The target was a WYL domain-containing protein from Alphaproteobacteria.

Target sequence: MSSTYELIARAIIERQQVLCFYQGHPRAICPAILGHTNGQEYTLAFQFAGGSSKGLPPEGEWKCFKLAEMSNVELRIGEWHEGSSHRERQQCVKVVDLDVNPFSPYEPRRRVQSKSRSVRPKP

Starting nanobody, numbered sequentially along the chain: QVQLVESGGGLVQAGGSLRLSCAASRYISDIYAMAWFRRAPGKEREFVAAIFASNGNTYYADSVKGRFTISRDHAKNTVSLQMNSLRPEDTAVYYCAIYAFTDRGGDGSLKTYWGQGTRVTVSA

Predicted complex (target, then binder):
Amino acid sequence: MSSTYELIARAIIERQQVLCFYQGHPRAICPAILGHTNGQEYTLAFQFAGGSSKGLPPEGEWKCFKLAEMSNVELRIGEWHEGSSHRERQQCVKVVDLDVNPFSPYEPRRRVQSKSRSVRPKP
Amino acid sequence: QVQLVESGGGLVQAGGSLRLSCAASRYISDIYAMAWFRRAPGKEREFVAAIFASNGNTYYADSVKGRFTISRDHAKNTVSLQMNSLRPEDTAVYYCAIYAFTDRGGDGSLKTYWGQGTRVTVSA
């Protein structure tokens, strides 16, 4: 496991923001799912601030991050952004190790304890 | 309310040098990162260089590595771009960006400030 992997895993467990440099932009993200696709480490994360090549929508955007391309990774205590609902099957992380949702439909290899009462998303 | 103003652009011959500077109209606290982008005619804005406030780490686009140097003046919270060995393909409008936290210890909001741009033209 990479050192970045350990930081992202900690961010998911503790619900911390992640700050990083990725593909030419400083980014602020809340990672939700961590694992592997084709042997490479990936995280599905909600980007709530920073830049992107096509511009970040004001409401933020879900994005797939390849951990090997992340640099300057830092954790930050602050508001954890859940983002909009993502009901469709995510394709970013094919082998799921962690999911911030303790009721994950992806059978994560590790479970995250719920710190508060969970409310199921609306259908 | 906060405006970023770039300066130092102009016309220069290939092989020459320019130094761009970016200053804010008001002091910006809690800066996370500062960056330069450029937009060539008919192209999308592209990343040029970044510097991170916490550790001073710098990142460069491959096309400018070894020729461009980003630096920060901590006292004035200004960012500069030293551009050496300029080429015609460096011709573009250059924009500075500052990423700063707007709620100290609060919700973790990160705001991006953009400049209006300064034109750099590199002639053969």

All structures and effects on binding described here were predicted by computation, and none was measured in a laboratory.

Round 1 tested F101I in the binder's CDR3, where Phe101 lay against target Leu19 and Arg76. Predicted binding was weaker than for the starting design. Ile101 kept Leu19 but exchanged Arg76 for target Phe48, suggesting that the branched side chain covered this patch less well than the flat ring.

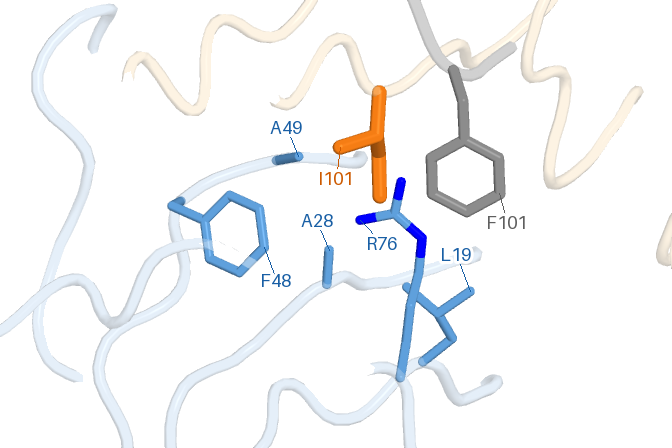
F101I beside target Leu19, Phe48 and Arg76, with the old side chain gray, the new one orange and target residues blue. Here and below, any dashes link polar atoms that lie close in one sampled model; the text goes by what most predictions agree on, which may be fewer bonds.

Round 2 combined F52H in CDR2 with G108R in CDR3. Phe52 rested on target Phe21, Pro26 and Asn72, while Gly108 grazed Gln17, Phe48 and Arg76. The pair made predicted binding much weaker, and no reliable pose emerged. A polar ring on a largely nonpolar patch, crowding by arginine, or both could have been responsible.

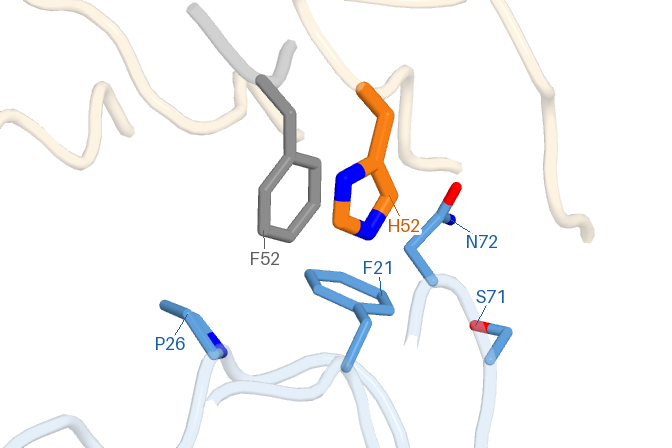
F52H with target Phe21, Pro26, Ser71 and Asn72.

In round 3, N55Y replaced a CDR2 asparagine that hydrogen-bonded to target Asn72. Predicted binding weakened. The variant could not be placed with confidence, but tyrosine was probably too large to reproduce the short amide's bond.

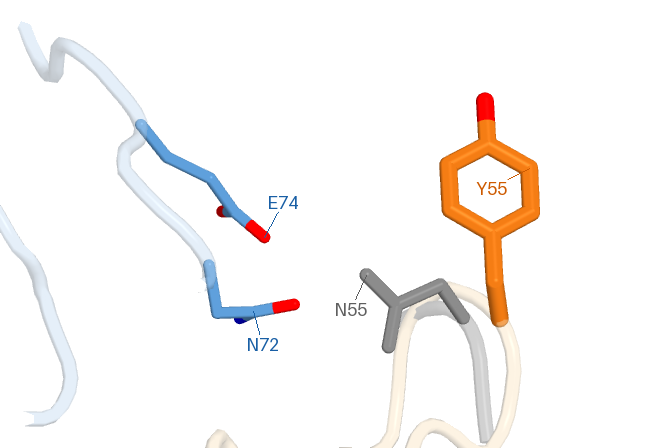
N55Y near target Asn72 and Glu74.

Round 4 returned to the binder ring touching target Leu19 and Arg76, with F101N. Binding was predicted to be much weaker. The complex was poorly defined, plausibly because a small polar amide could not cover the leucine and the hydrocarbon stem of the arginine.

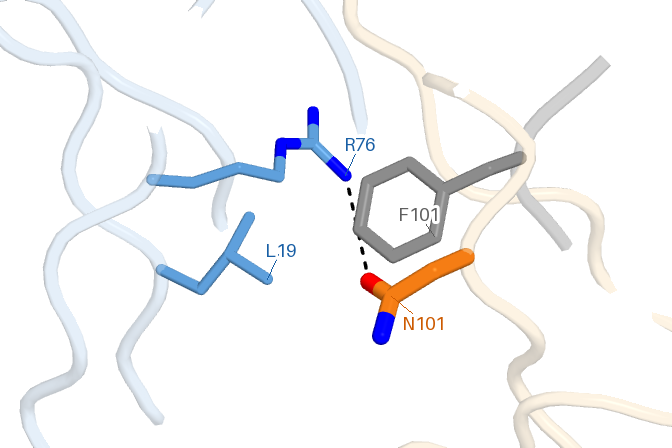
F101N with target Leu19 and Arg76.

F101Y, in round 5, added a hydroxyl to that same ring beside target Leu19 and Arg76. The result was much weaker predicted binding, with no dependable pose. Aromatic character alone was apparently insufficient, and the site may not accommodate a polar group.

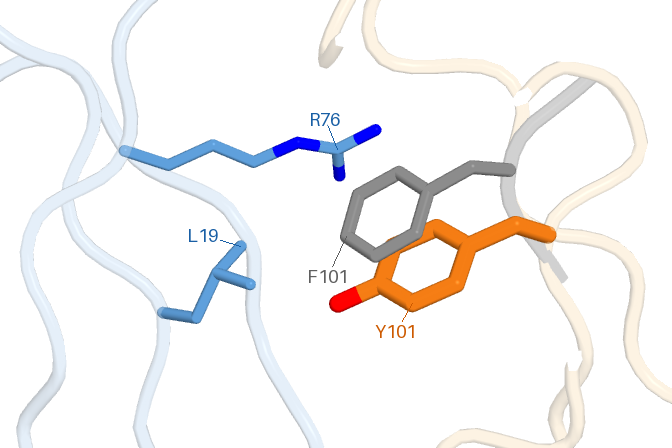
F101Y with target Leu19 and Arg76.

Round 6 introduced D107S in CDR3. The backbone of Asp107 hydrogen-bonded to target Gln17 and to the backbone of Glu79, while its negative charge sat near that of Glu79. Predicted binding was stronger, and the variant became the running best. Ser107 only brushed target Gln17, Glu79 and His81, and binder Leu110 left target Ala49. Relief of charge repulsion probably outweighed the lost contacts.

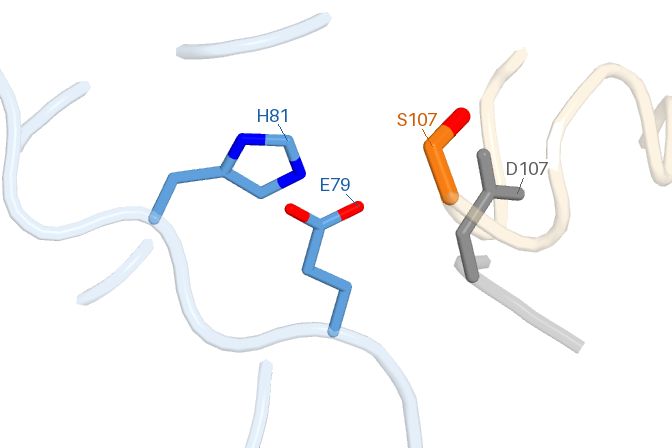
D107S near target Glu79 and His81.

Round 7 applied F52Q to the binder ring lying on target Phe21, Pro26 and Asn72. Compared with the running best, predicted binding was much weaker. No trustworthy pose was obtained, consistent with a flexible amide being a poor substitute for a ring against phenylalanine and proline.

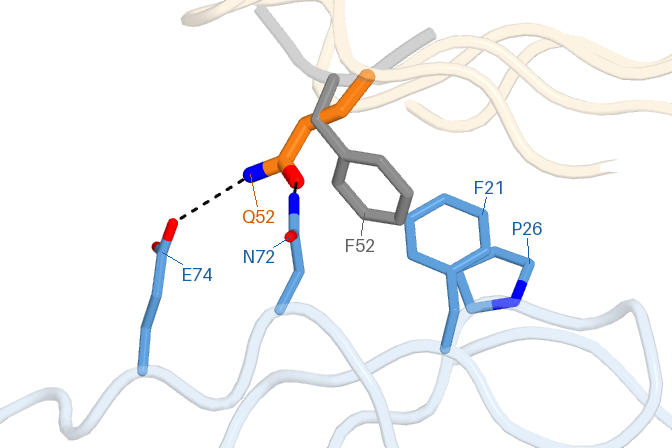
F52Q with target Phe21, Pro26, Asn72 and Glu74.

Round 8 paired N57R with G108L. Asn57 in CDR2 hydrogen-bonded to target Asn72, and Gly108 lightly touched Gln17, Phe48 and Arg76. Predicted binding came out weaker. Arg57 found no stable partner, whereas Leu108 settled against target Phe48 and Arg76. Binder Ala50 and Leu110 gained contact with target Phe21 and Gly50, respectively, but binder Ala33 and Phe52 lost Pro26, and Phe101 lost Arg76. Either the missing hydrogen bond or the rearranged packing could explain the decline.

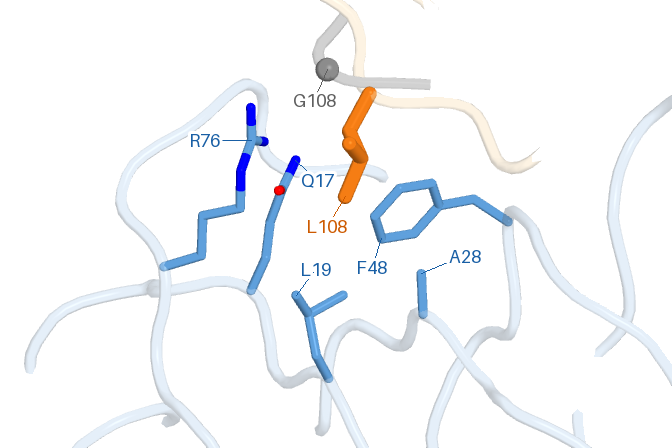
G108L among target Gln17, Leu19, Phe48 and Arg76.

In round 9, Y32L altered a CDR1 tyrosine that contacted target Leu19 and Pro26 and hydrogen-bonded to the backbone of Cys20. This gave weaker predicted binding. Leu32 retained only Leu19, although binder Leu110 regained target Ala49. Leucine's shorter reach and lack of a hydroxyl likely accounted for the loss.

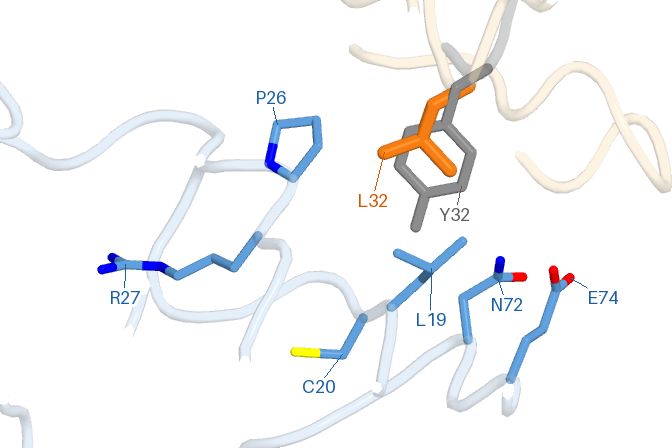
Y32L with target Leu19, Cys20 and Pro26.

Round 10 combined F101I with K111P, both in CDR3. Phe101 touched target Leu19 and Arg76, and Lys111 had no persistent target contact. Predicted binding was stronger, so both substitutions joined D107S in the running best. Ile101 lay against Arg76, and Pro111 still had no stable partner. Binder Leu110 gained target Phe48 and Ala49, and binder Phe52 gained Cys20, while binder Tyr32 lost Pro26. Proline may have favored a loop shape that suited isoleucine. However, K111P was never tested alone, and the single F101I variant had lacked D107S, so the credit could not be assigned.

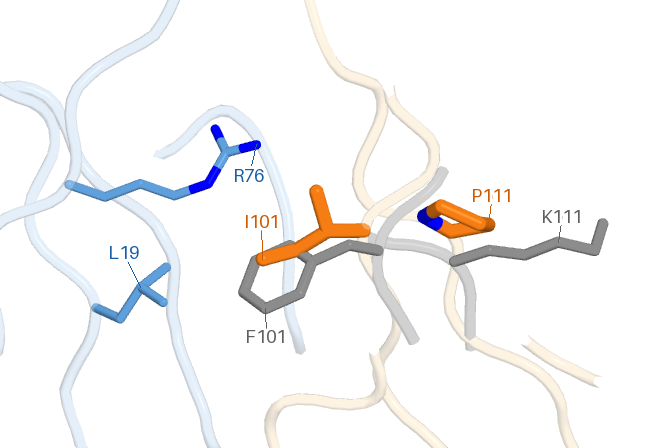
F101I and K111P with target Leu19 and Arg76.

Round 11 tested F52Q in this new background, where Phe52 contacted target Cys20, Phe21, Pro26 and Asn72. Once again predicted binding was much weaker and the pose uncertain. The CDR3 changes had apparently not reduced the reliance on this CDR2 ring.

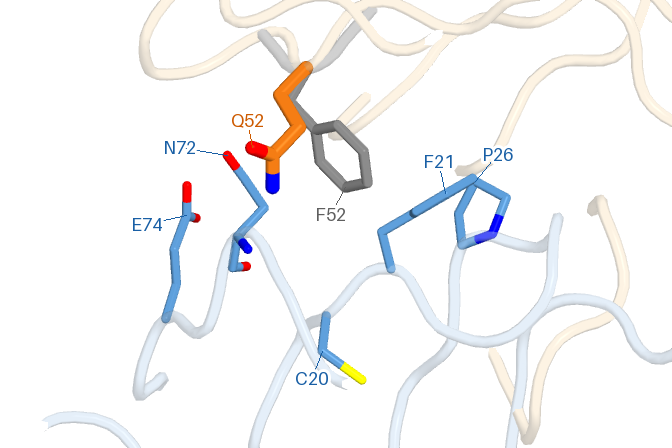
F52Q laid onto the earlier design's pose, with target Cys20, Phe21, Pro26 and Asn72.

S54R, in round 12, replaced a CDR2 serine that hydrogen-bonded to target Glu74. Predicted binding was essentially unchanged, and the substitution was not kept. Arg54 lay along Glu74 and formed a salt bridge with it, but the pose moved and binder Tyr59 lost a hydrogen bond to target Asn72. The gain and the loss may have cancelled.

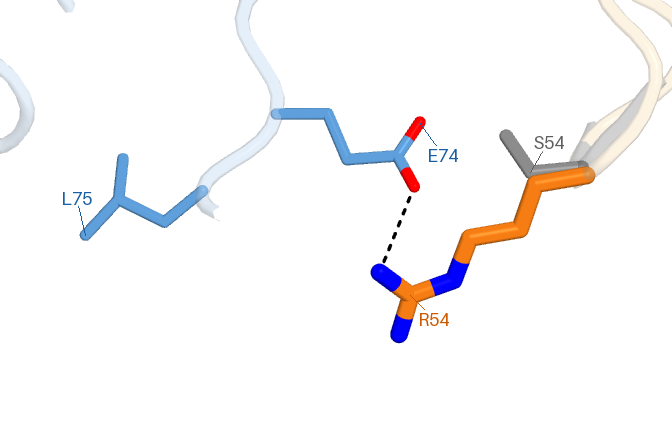
S54R beside target Glu74 and Leu75.

Round 13 examined F52M at the binder position spanning target Cys20, Phe21, Pro26 and Asn72. Much weaker binding was predicted. In a shifted pose, Met52 held only Asn72, although binder Ile101 picked up target Phe48. Hydrophobicity alone seemed inadequate here without the broad, rigid face of phenylalanine.

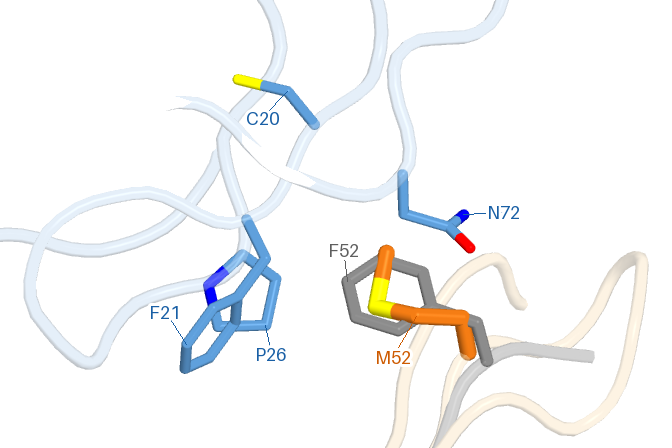
F52M with target Cys20, Phe21, Pro26 and Asn72.

Round 14 brought together A33Y and N57T. Ala33 in CDR1 sat against target Pro26, and Asn57 hydrogen-bonded to target Asn72. Predicted binding became much weaker, and the binder had no well-defined placement. Tyrosine may have overfilled the space beside Pro26, or threonine may have fallen short of Asn72, but the effects were not separated.

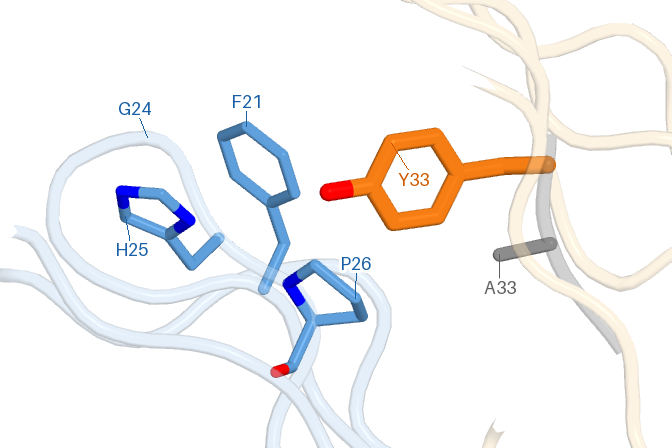
A33Y near target Phe21, Gly24, His25 and Pro26.

In round 15, G108V added a side chain where binder Gly108 just reached target Arg76. Predicted binding was much weaker. Val108 met target Phe48 and binder Leu110 gained Gly50, but the binder shifted, so that its Ala33 and Phe52 lost target Pro26 and Phe52 also lost Cys20. The same Pro26 contacts had disappeared in the variant carrying G108L, suggesting that bulk here pushed the binder off that patch.

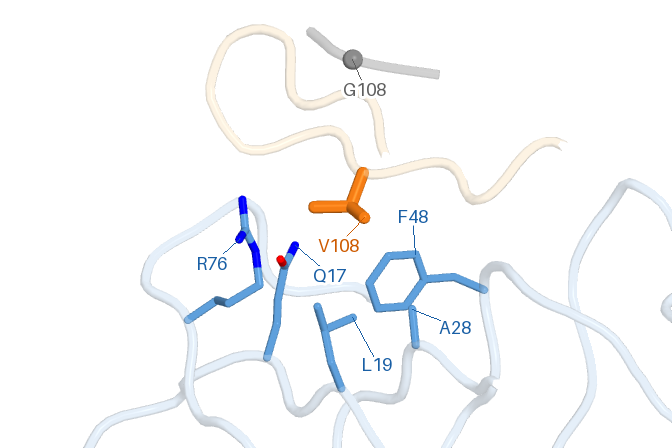
G108V with the old binder laid onto the new pose, showing target Leu19, Phe48 and Arg76.

Round 16 made the substitution A53P at a CDR2 position with no lasting target contact. Predicted binding strengthened, and this variant became the running best. Pro53 made no lasting contact either, so contacts did not explain the gain. Proline may have stiffened the loop presenting binder Phe52, Ser54 and Asn55.

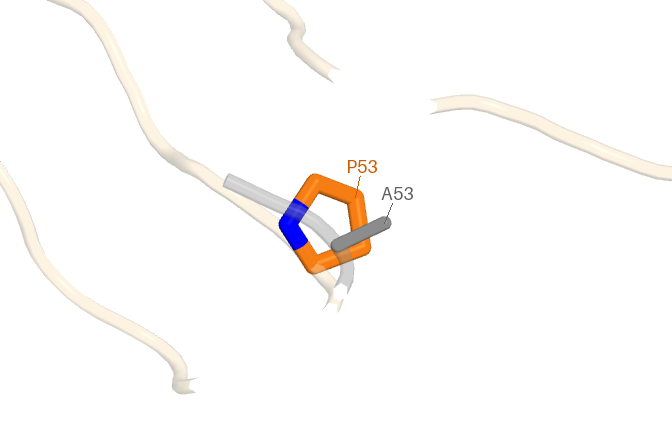
A53P, with no target residue close enough to be drawn.

Round 17 tested Y99R in CDR3, where Tyr99 rested on target Pro26 and Gly50. The substitution left predicted binding much weaker, without a reliable pose. A flexible, charged side chain was probably ill suited to this uncharged surface.

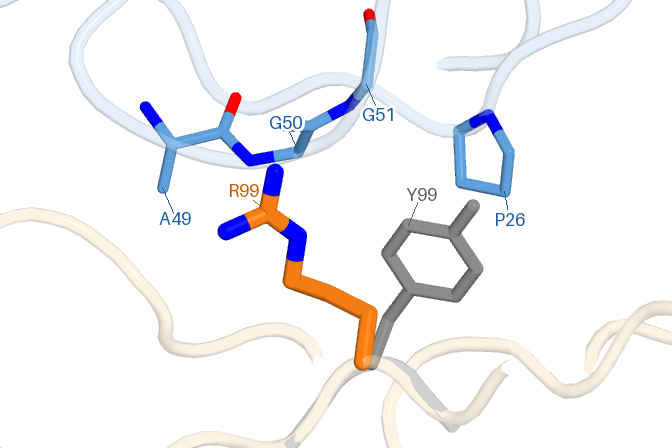
Y99R laid onto the earlier design's pose, with target Pro26, Ala49, Gly50 and Gly51.

The best design overall came from round 16 and carried A53P, F101I, D107S and K111P. Its predicted binding was much stronger than that of the starting design, and its interface was modelled with confidence.

Final sequence: QVQLVESGGGLVQAGGSLRLSCAASRYISDIYAMAWFRRAPGKEREFVAAIFPSNGNTYYADSVKGRFTISRDHAKNTVSLQMNSLRPEDTAVYYCAIYAITDRGGSGSLPTYWGQGTRVTVSA

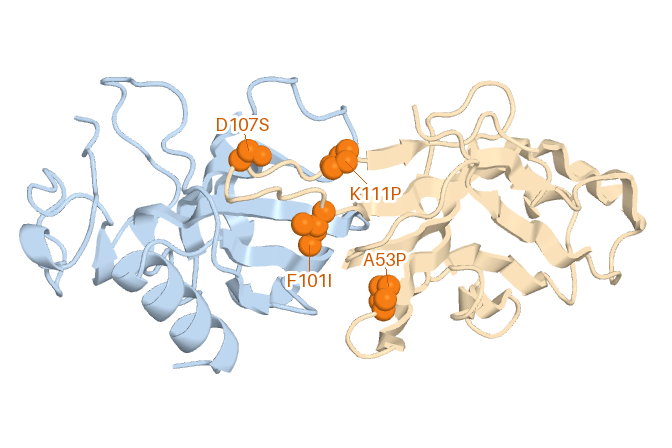
The final complex, with the target pale blue, the binder pale orange and side chains that differ from the start as orange spheres.

Overall, the predictions favored a binder that covered target Phe21 and Pro26 with rings. Binder Phe52 contacted both, and every variant replacing it had much weaker predicted binding. Tyrosine was preferred to arginine at binder position 99 and to leucine at 32, while the small Ala33 fitted against Pro26. Binder Phe47 and Tyr59 also met target Phe21, and Phe37 met His25, although these were never varied. Along the polar edge, the favored design kept short hydrogen-bonding side chains, with binder Asn55 and Asn57 facing target Asn72 and Ser54 facing Glu74, where a salt bridge brought no net benefit.

In CDR3, the predictions favored a nonpolar residue at 101 against target Arg76, a neutral residue at 107 near target Glu79, and glycine at 108. The final model also placed binder Leu110 on target Phe48 and Ala49, and binder Asp103 in a salt bridge with Arg76. Proline was favored at binder position 53, and at 111 together with Ile101. The changes to avoid were polar groups at 52 or 101, negative charge beside target Glu79, and added bulk that gained local contacts at the expense of packing around target Pro26.